Biochemist: The target is the putative quinol monooxygenase YgiN from Bacillota.

Target sequence: MITLIAKLKAQPGKEALLADECVKLAKNVREHEQGCLMYIPHVSTENPAEIVFFEKYIDQEAFHAHGQTPYFKAYKEKCGELAEGNSKIQFIKELI

Starting minibinder: SATEGLSPAERERREAAVNRALAVMNMAGPANIDEYLEEVEDDPLVMELLLKHYVALRAEYERKAAETGDPEAAEEARETAEQIRIIRERMRRR

Co-folded model of the target and the binder:
């Protein structure tokens, strides 16, 4: 079980465009990735430029496979145009 | 067998390093991998695992391209080779 938070920040004026790409990505992940148990983009209510994904994978193989999908690669290209800097990933563990 | 003889704490640290290496591999491309490598450069285990994963991935794409003629697989192999070159160059500077 791999649980993580992925944070990224939109370039000024591109908040809605980035959010749209994150939603499009999440739809593909939920439709095609049986090993991805949770994939939910959120926007910060304190800073509309900040997006947080909550992600859960059954194992490392599923997490690796996510990175190899064509729609994730397409998403990464869009992030180069819309996001400020790189995504930041924090691995977390459920306490319950 | 790579975890054989490791204490529970060492196994946990290696598993975390594998996860971090996979995160870098998922997020990085040739244009931005240096920034990701800077974020993990305090952990030589992550760099070693990342290189190992990239070498295996390139071999897989090369085999797929040779067997199928798929131009996407050939391009993936070339991109992966460039990432390996960058990783090795940074490891030499340490």
């Amino acid at each position: 079980m791999i649980t993580l938070i992925a944070k990224l920040k939109a370039q000024p004026g591109k908040e809605a465009l980035l959010a749209d790409e994150c939603v499009k990505l999440a739809k593909n992940v939920r439709e095609h990735e049986q090993g991805c148990l949770m994939y939910i983009p959120h926007v910060s209510t304190e800073n509309p430029a900040e997006i947080v994904f909550f992600e859960k994978y059954i194992d490392q193989e599923a997490f690796h496979a996510h990175g190899q999908t064509p729609y994730f690669k397409a998403y990464k290209e869009k992030c180069g145009e819309l996001a400020e800097g790189n995504s930041k990933i924090q691995f977390i563990k459920e306490l319950i | 067998s790579a975890t054989e003889g490791l204490s529970p704490a060492e196994r946990e640290r290696r598993e975390a390093a594998v996860n971090r290496a996979l995160a870098v591999m998922n997020m990085a491309g040739p244009a931005n991998i240096d920034e990701y490598l800077e974020e993990v450069e305090d952990d030589p285990l992550v760099m070693e695992l990342l290189l190992k994963h990239y070498v295996a991935l390139r071999a897989e794409y090369e085999r797929k391209a040779a067997e199928t003629g798929d131009p996407e697989a050939a391009e993936e192999a070339r991109e992966t080779a460039e990432q390996i070159r960058i990783i090795r160059e940074r490891m030499r500077r340490r």

Structural biologist: All structures and binding changes here are computed predictions, not measurements.

Biochemist: Is the binder's Asn19Val variant stronger or weaker than the starting design?

Structural biologist: Weaker, by prediction. Asn19, in helix 1, hydrogen-bonds to target Gln60 and touches Phe91. Valine meets target Ile2, Phe63 and Phe91 but cannot make that bond, and binder Arg20, Met25 and Tyr61 also lose contacts. Extra hydrophobic contact seems a poor trade, so the start remains the running best.

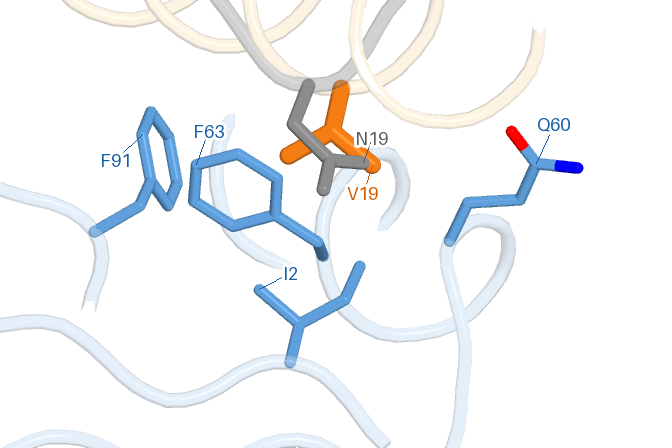
Asn19Val, with the old side chain gray, the new one orange, and target Ile2, Gln60, Phe63 and Phe91 blue. Dashes in these pictures mark polar contacts in a single prediction; some don't hold up in repeat predictions, and the text doesn't count them.

Biochemist: Does Glu75Arg do anything to binding at all?

Structural biologist: Yes, it strengthens predicted binding and enters the running best. It reverses a charge in helix 4, but neither side chain has a steady target partner, so contacts don't explain the gain.

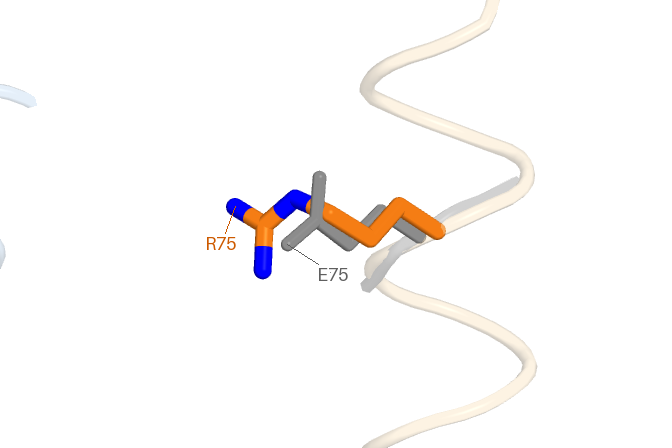
Glu75Arg, with no target residue close enough to draw.

Biochemist: Does Asn19Trp + Arg20Met + Asn26Ile + Tyr36Val make this a better binder?

Structural biologist: No, a far worse one in the model. In helix 1, positions 19, 20 and 26 keep nonpolar contacts but lose their respective hydrogen bonds to target Gln60 and the backbones of Ile89 and Phe63. Val36, in helix 2, only grazes target Asn86. The lost bonds are a plausible cause, though no mutation is isolated.

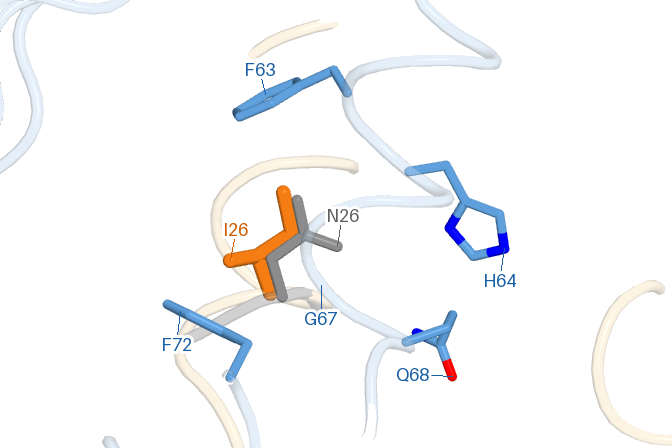
Asn26Ile beside target Phe63, Gly67 and Phe72.

Biochemist: Is binding preserved, improved, or reduced following Arg14Tyr + His53Gln?

Structural biologist: Improved, as computed, and both mutations carry forward. These positions, in helices 1 and 3, have no lasting target contact before or after, leaving the reason unclear.

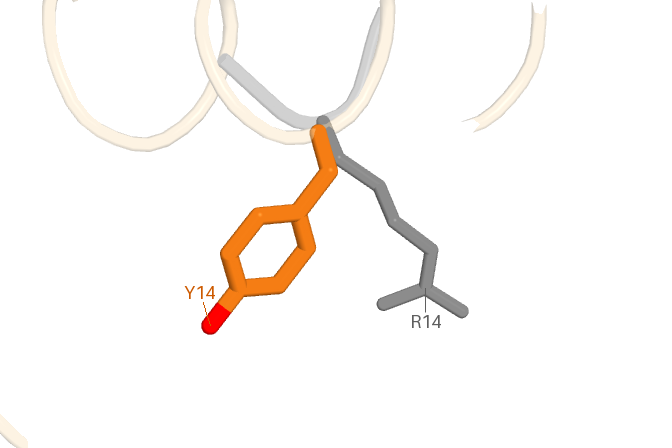
Arg14Tyr, with no target residue within drawing range.

Biochemist: If Met25Val + Met27Tyr + Tyr54Met + Thr80Ile were built, would it beat the running best?

Structural biologist: Most likely, yes, the prediction says, and it becomes the running best. In helix 1, Tyr27 keeps methionine's contacts with target Phe72 and Ile89 and adds Ser87, while Val25 only brushes the target. Positions 54 and 80 stay off the interface. Binder Asn32 and Leu57 newly reach target Asn86 and His64, respectively. Tyrosine's polar-tipped ring may suit its mixed surroundings, but the credit belongs to the whole set.

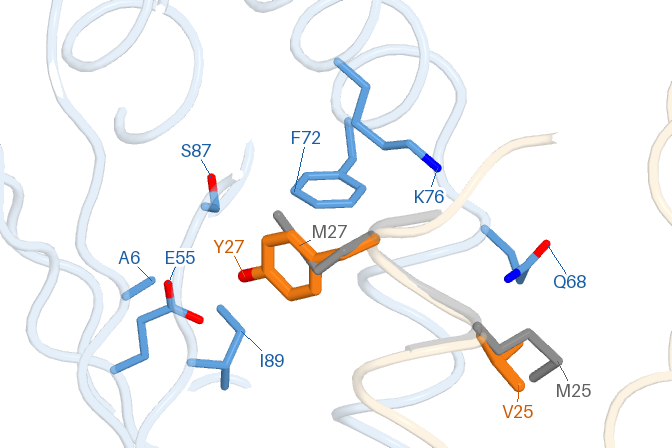
Met27Tyr + Met25Val among target Gln68, Phe72, Ser87 and Ile89.

Biochemist: Is the Arg20Val + Ala28Ser variant stronger or weaker than the running best?

Structural biologist: Weaker, in the model. Arg20 lies against target Phe91, which the shorter valine scarcely reaches. Loop position 28 loses its backbone hydrogen bond to target Lys76. Contacts elsewhere both appear and disappear, and either mutation could be responsible.

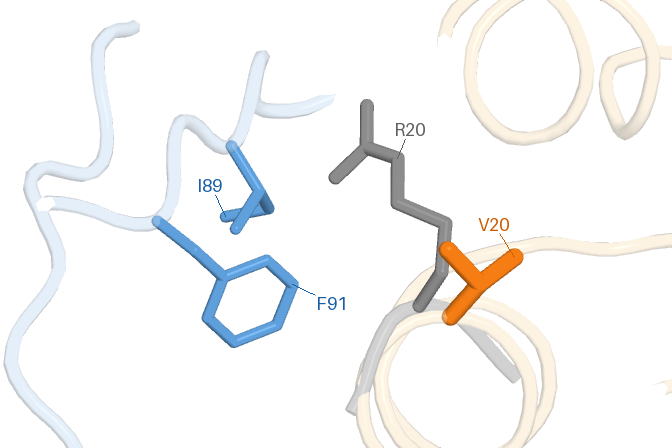
Arg20Val near target Ile89 and Phe91.

Biochemist: Does Leu22Trp + Leu57Gln affect binding at all?

Structural biologist: Yes, it is predicted to weaken it. Leu22, in helix 1, nestles among target Gln60, Phe63 and His64; tryptophan loses Gln60, perhaps because its bulk fits poorly. In helix 3, position 57 trades leucine's contacts with target His64 and Gln68 for a hydrogen bond to Gln68.

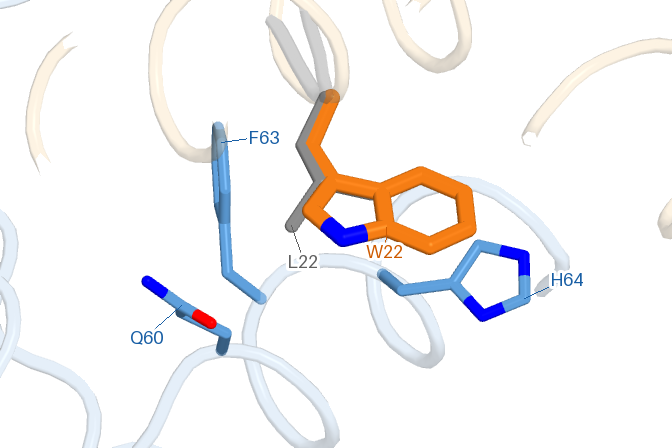
Leu22Trp with target Gln60, Phe63 and His64.

Biochemist: Does Asn32Asp + Leu57Met + Tyr61Ser + Glu76Gly make a better binder?

Structural biologist: No, predicted binding is about the same, so the running best stands. Loop position 32 releases target Asn86, position 61 loses hydrogen bonds to target Gln68 and Lys73, and position 76 loses its salt bridge to that lysine. Met57 retains only target His64. Those lost contacts look dispensable, although a new one between binder Tyr27 and target Phe63 might compensate.

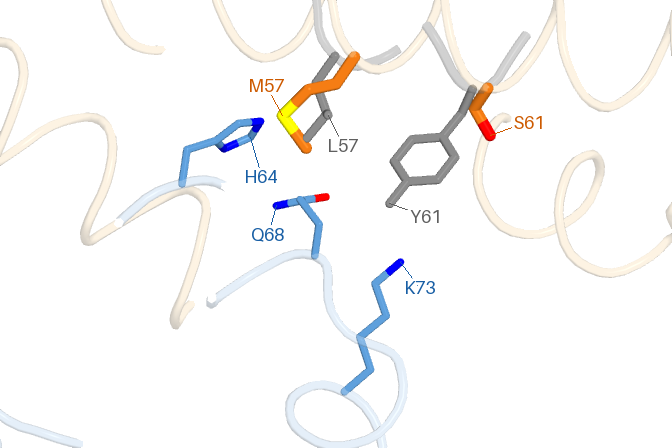
Leu57Met + Tyr61Ser facing target His64, Gln68 and Lys73.

Biochemist: Is binding preserved, improved, or reduced after Leu22Trp + Glu35Ser?

Structural biologist: Reduced, by prediction. Ser35, in helix 2, keeps glutamate's hydrogen bond to target Asn86, although binder Asn32 loses its own. Trp22 again gives up target Gln60, and so does binder Val18. Tryptophan is the common suspect in two weaker predictions, though it isn't tested alone.

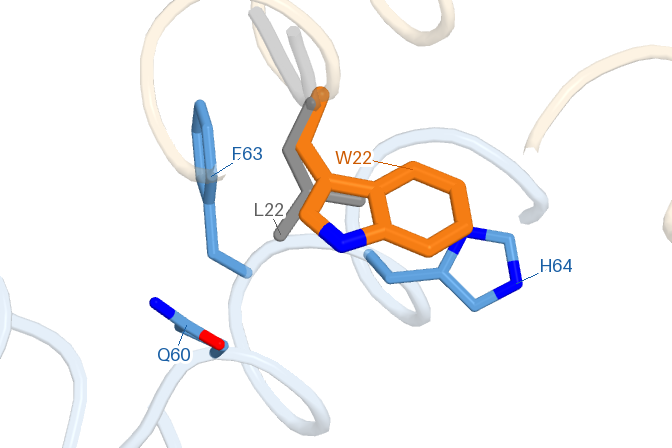
Leu22Trp alongside target Gln60, Phe63 and His64.

Biochemist: Would Val18His + Glu35Gln + Leu57Tyr + Glu76Asp, once built, beat the running best?

Structural biologist: Probably not; it is expected to fall short. His18, in helix 1, adds a hydrogen bond to target Gln60, and Asp76 keeps the salt bridge to target Lys73. Tyr57 bonds to target His64 but leaves Gln68, while binder Gln35 loses the bond to target Asn86. These mixed changes offer no clear explanation.

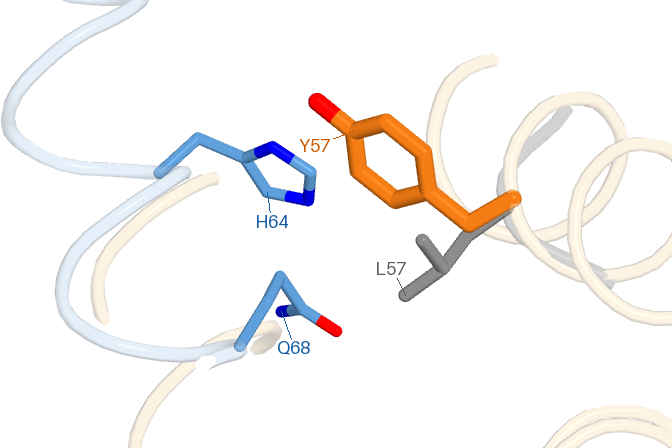
Leu57Tyr next to target His64 and Gln68.

Biochemist: Is Thr3Glu + Arg20Lys + Tyr27Ile + Asn32Asp a stronger or weaker binder than the running best?

Structural biologist: Weaker, as modelled. Ile27 keeps target Ile89 but loses Phe72 and Ser87. Lys20 preserves arginine's charge yet hardly meets target Phe91, suggesting that shape matters there. Asp32 lets go of target Asn86, binder Ala28 loses its bond to target Lys76, and position 3 stays off the interface.

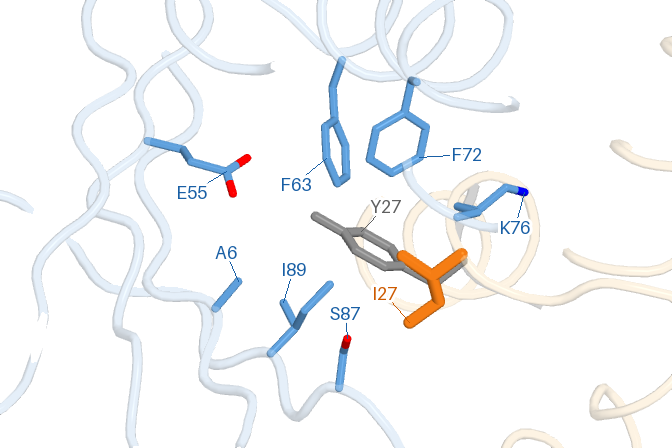
Tyr27Ile amid target Phe63, Phe72, Ser87 and Ile89.

Biochemist: Does Tyr61Asn do anything to binding?

Structural biologist: Not really, it's predicted to be neutral and isn't kept. The shorter side chain in helix 3 loses the hydrogen bonds to target Gln68 and Lys73, and binder Leu57 slips off target His64. Water may satisfy those polar target groups about as well as tyrosine does.

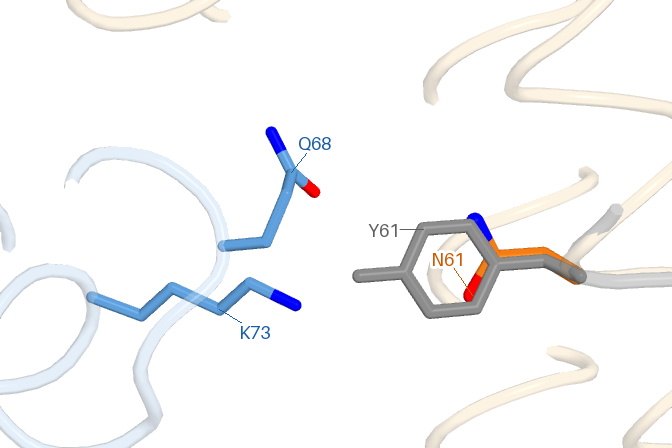
Tyr61Asn with target Gln68 and Lys73.

Biochemist: Does Glu62Ala make this a better binder?

Structural biologist: No, it's essentially no different in the model. Neither residue at this helix 3 position steadily engages the target, and the running best keeps glutamate.

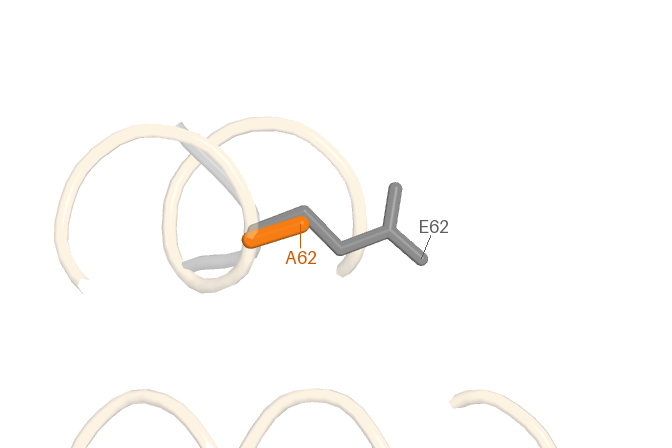
Glu62Ala, with no target residue near enough to show.

Biochemist: Is binding preserved, improved, or reduced following Leu6Glu + Arg20Ala + Asn26Phe + Tyr27Met?

Structural biologist: Greatly reduced, by prediction. Phe26 spreads across target Phe63, His66, Gly67, Phe72 and Ile89, but forfeits asparagine's hydrogen bond to the Phe63 backbone. Covering a backbone polar group without offering it a partner may be costly. However, Ala20 also largely withdraws from target Phe91, and Met27 loses target Phe72. Position 6 has no stable contact either way.

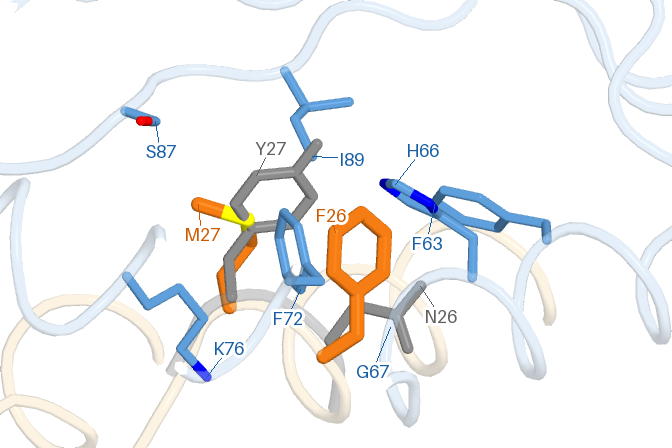
Asn26Phe + Tyr27Met among target Phe63, His66, Gly67, Phe72 and Ile89.

Biochemist: Assuming Asn19Tyr + Arg20Trp + Ala23Trp + Tyr36Lys were built, would it beat the running best?

Structural biologist: Probably not; it is predicted to fall far short. Little Ala23, in helix 1, fits against target Phe63, Ile89 and Phe91, whereas tryptophan meets only Ile89. Trp20 gains target Ile89, but Tyr19 loses the bond to target Gln60, and Lys36 bonds to target Asn86 instead of the Ser87 backbone. So many large rings may stop the helix from seating closely.

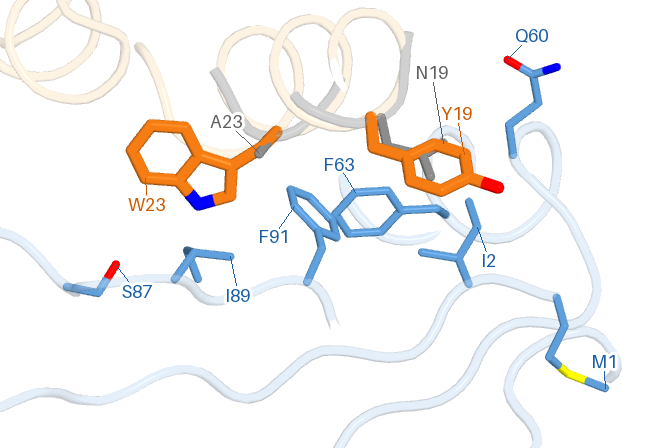
Asn19Tyr + Ala23Trp near target Ile2, Gln60, Phe63, Ile89 and Phe91.

Biochemist: Is the Tyr27Met + Asn32Asp + Tyr36Glu + Glu62Ala variant stronger or weaker than the running best?

Structural biologist: Weaker, according to the prediction. Met27 holds on to target Ile89 but not Phe72 or Ser87. Binder Asp32 and Glu36 both hydrogen-bond to target Asn86, while tyrosine's bond to the target Ser87 backbone disappears. Binder Glu35 also loses its bond to target Asn86, and binder Ala23 parts from target Ile89. Glu62Ala looks neutral alone, so the likelier causes are the missing tyrosine rings or the crowding of negative charges at positions 32, 35 and 36.

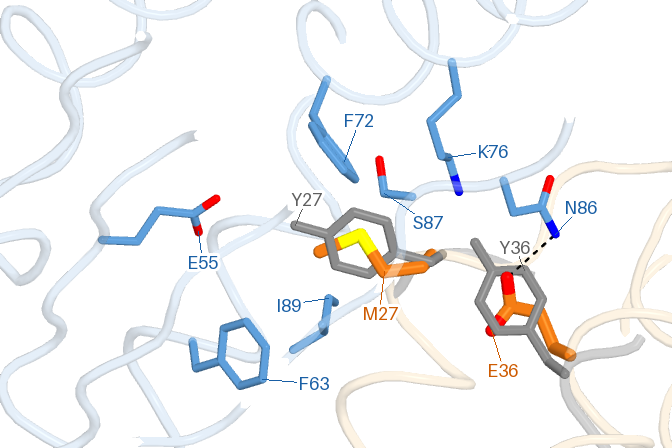
Tyr27Met + Tyr36Glu beside target Phe72, Asn86, Ser87 and Ile89.

Biochemist: Does Asn26Glu + Tyr27Arg do anything to binding at all?

Structural biologist: Yes, it greatly weakens computed binding. The model cannot place this binder reliably, so its new contacts are unknown. Asn26 and Tyr27 normally lie by target Phe63, Phe72 and Ile89, and burying charges on that largely hydrophobic surface is plausibly unfavorable.

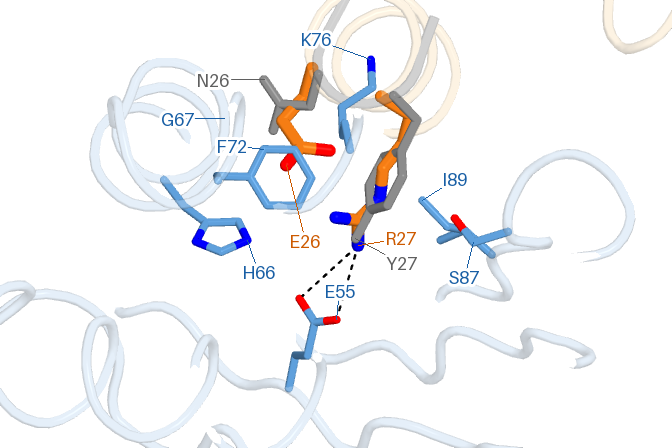
Asn26Glu + Tyr27Arg with target Glu55, Gly67, Phe72, Lys76 and Ile89.

Biochemist: Does Glu76Gln make this a better binder?

Structural biologist: No, its predicted binding is about the same, and the running best stands. In helix 4, glutamine still rests against target Lys73 but lacks the charge for a salt bridge. The bridge from binder Glu12 to target Lys93 goes too, suggesting that neither ion pair contributes much.

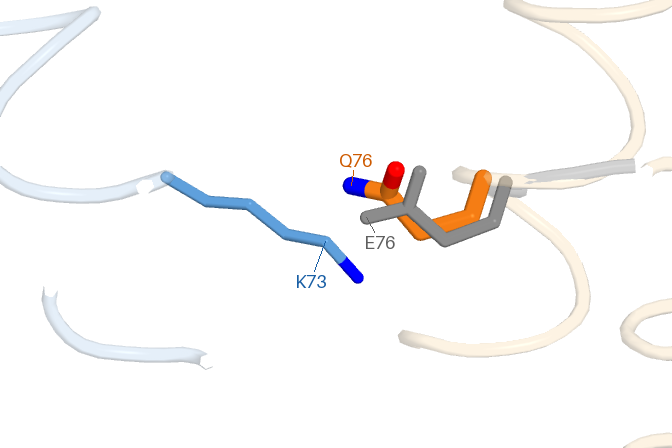
Glu76Gln next to target Lys73.

Biochemist: Which design is best overall?

Structural biologist: The one carrying Arg14Tyr + Met25Val + Met27Tyr + His53Gln + Tyr54Met + Glu75Arg + Thr80Ile. It is predicted to bind far better than the start, with a confidently modelled interface. Of its new residues, only Tyr27 makes steady target contacts, so direct contacts leave much of the gain unexplained.

Final sequence: SATEGLSPAERERYEAAVNRALAVVNYAGPANIDEYLEEVEDDPLVMELLLKQMVALRAEYERKAAETGDPEAAREAREIAEQIRIIRERMRRR

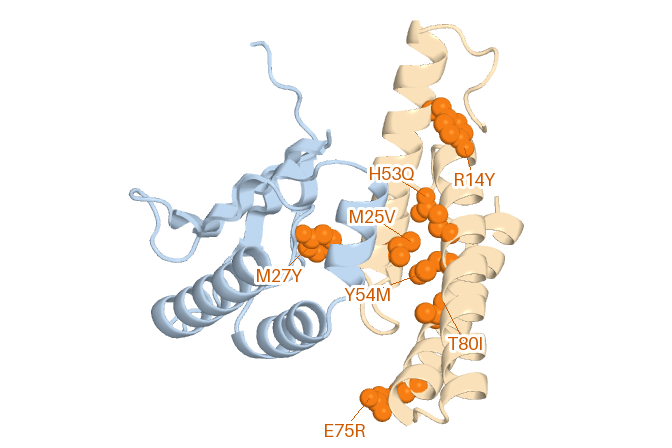
The whole final complex, with the target pale blue, the binder pale orange, and side chains that differ from the start as orange spheres.

Biochemist: So what does this target want from a binder?

Structural biologist: The predictions favor a helix 1 seated closely on target Phe63, Phe72, Ile89 and Phe91, with its hydrogen bonds intact. That means small polar side chains at two binder positions: Asn19 for target Gln60, and Asn26 for the target Phe63 backbone. Around them, the model prefers arginine at 20 to lie along target Phe91, a medium-sized leucine at 22, a small alanine at 23, and tyrosine at 27 to span target Phe72, Ser87 and Ile89. In helix 2, Tyr36 appears to help by engaging target Asn86 and the Ser87 backbone. Only position 19 among these is mutated alone, so the other preferences are inferred from combinations.

Binder positions 61, 62 and 76 look tolerant, even where a hydrogen bond or salt bridge is lost. The predictions argue against trading the asparagines at 19 and 26 for hydrophobic side chains, putting tryptophan at 22 or 23, removing the ring at 27, or placing charges at 26 and 27 together.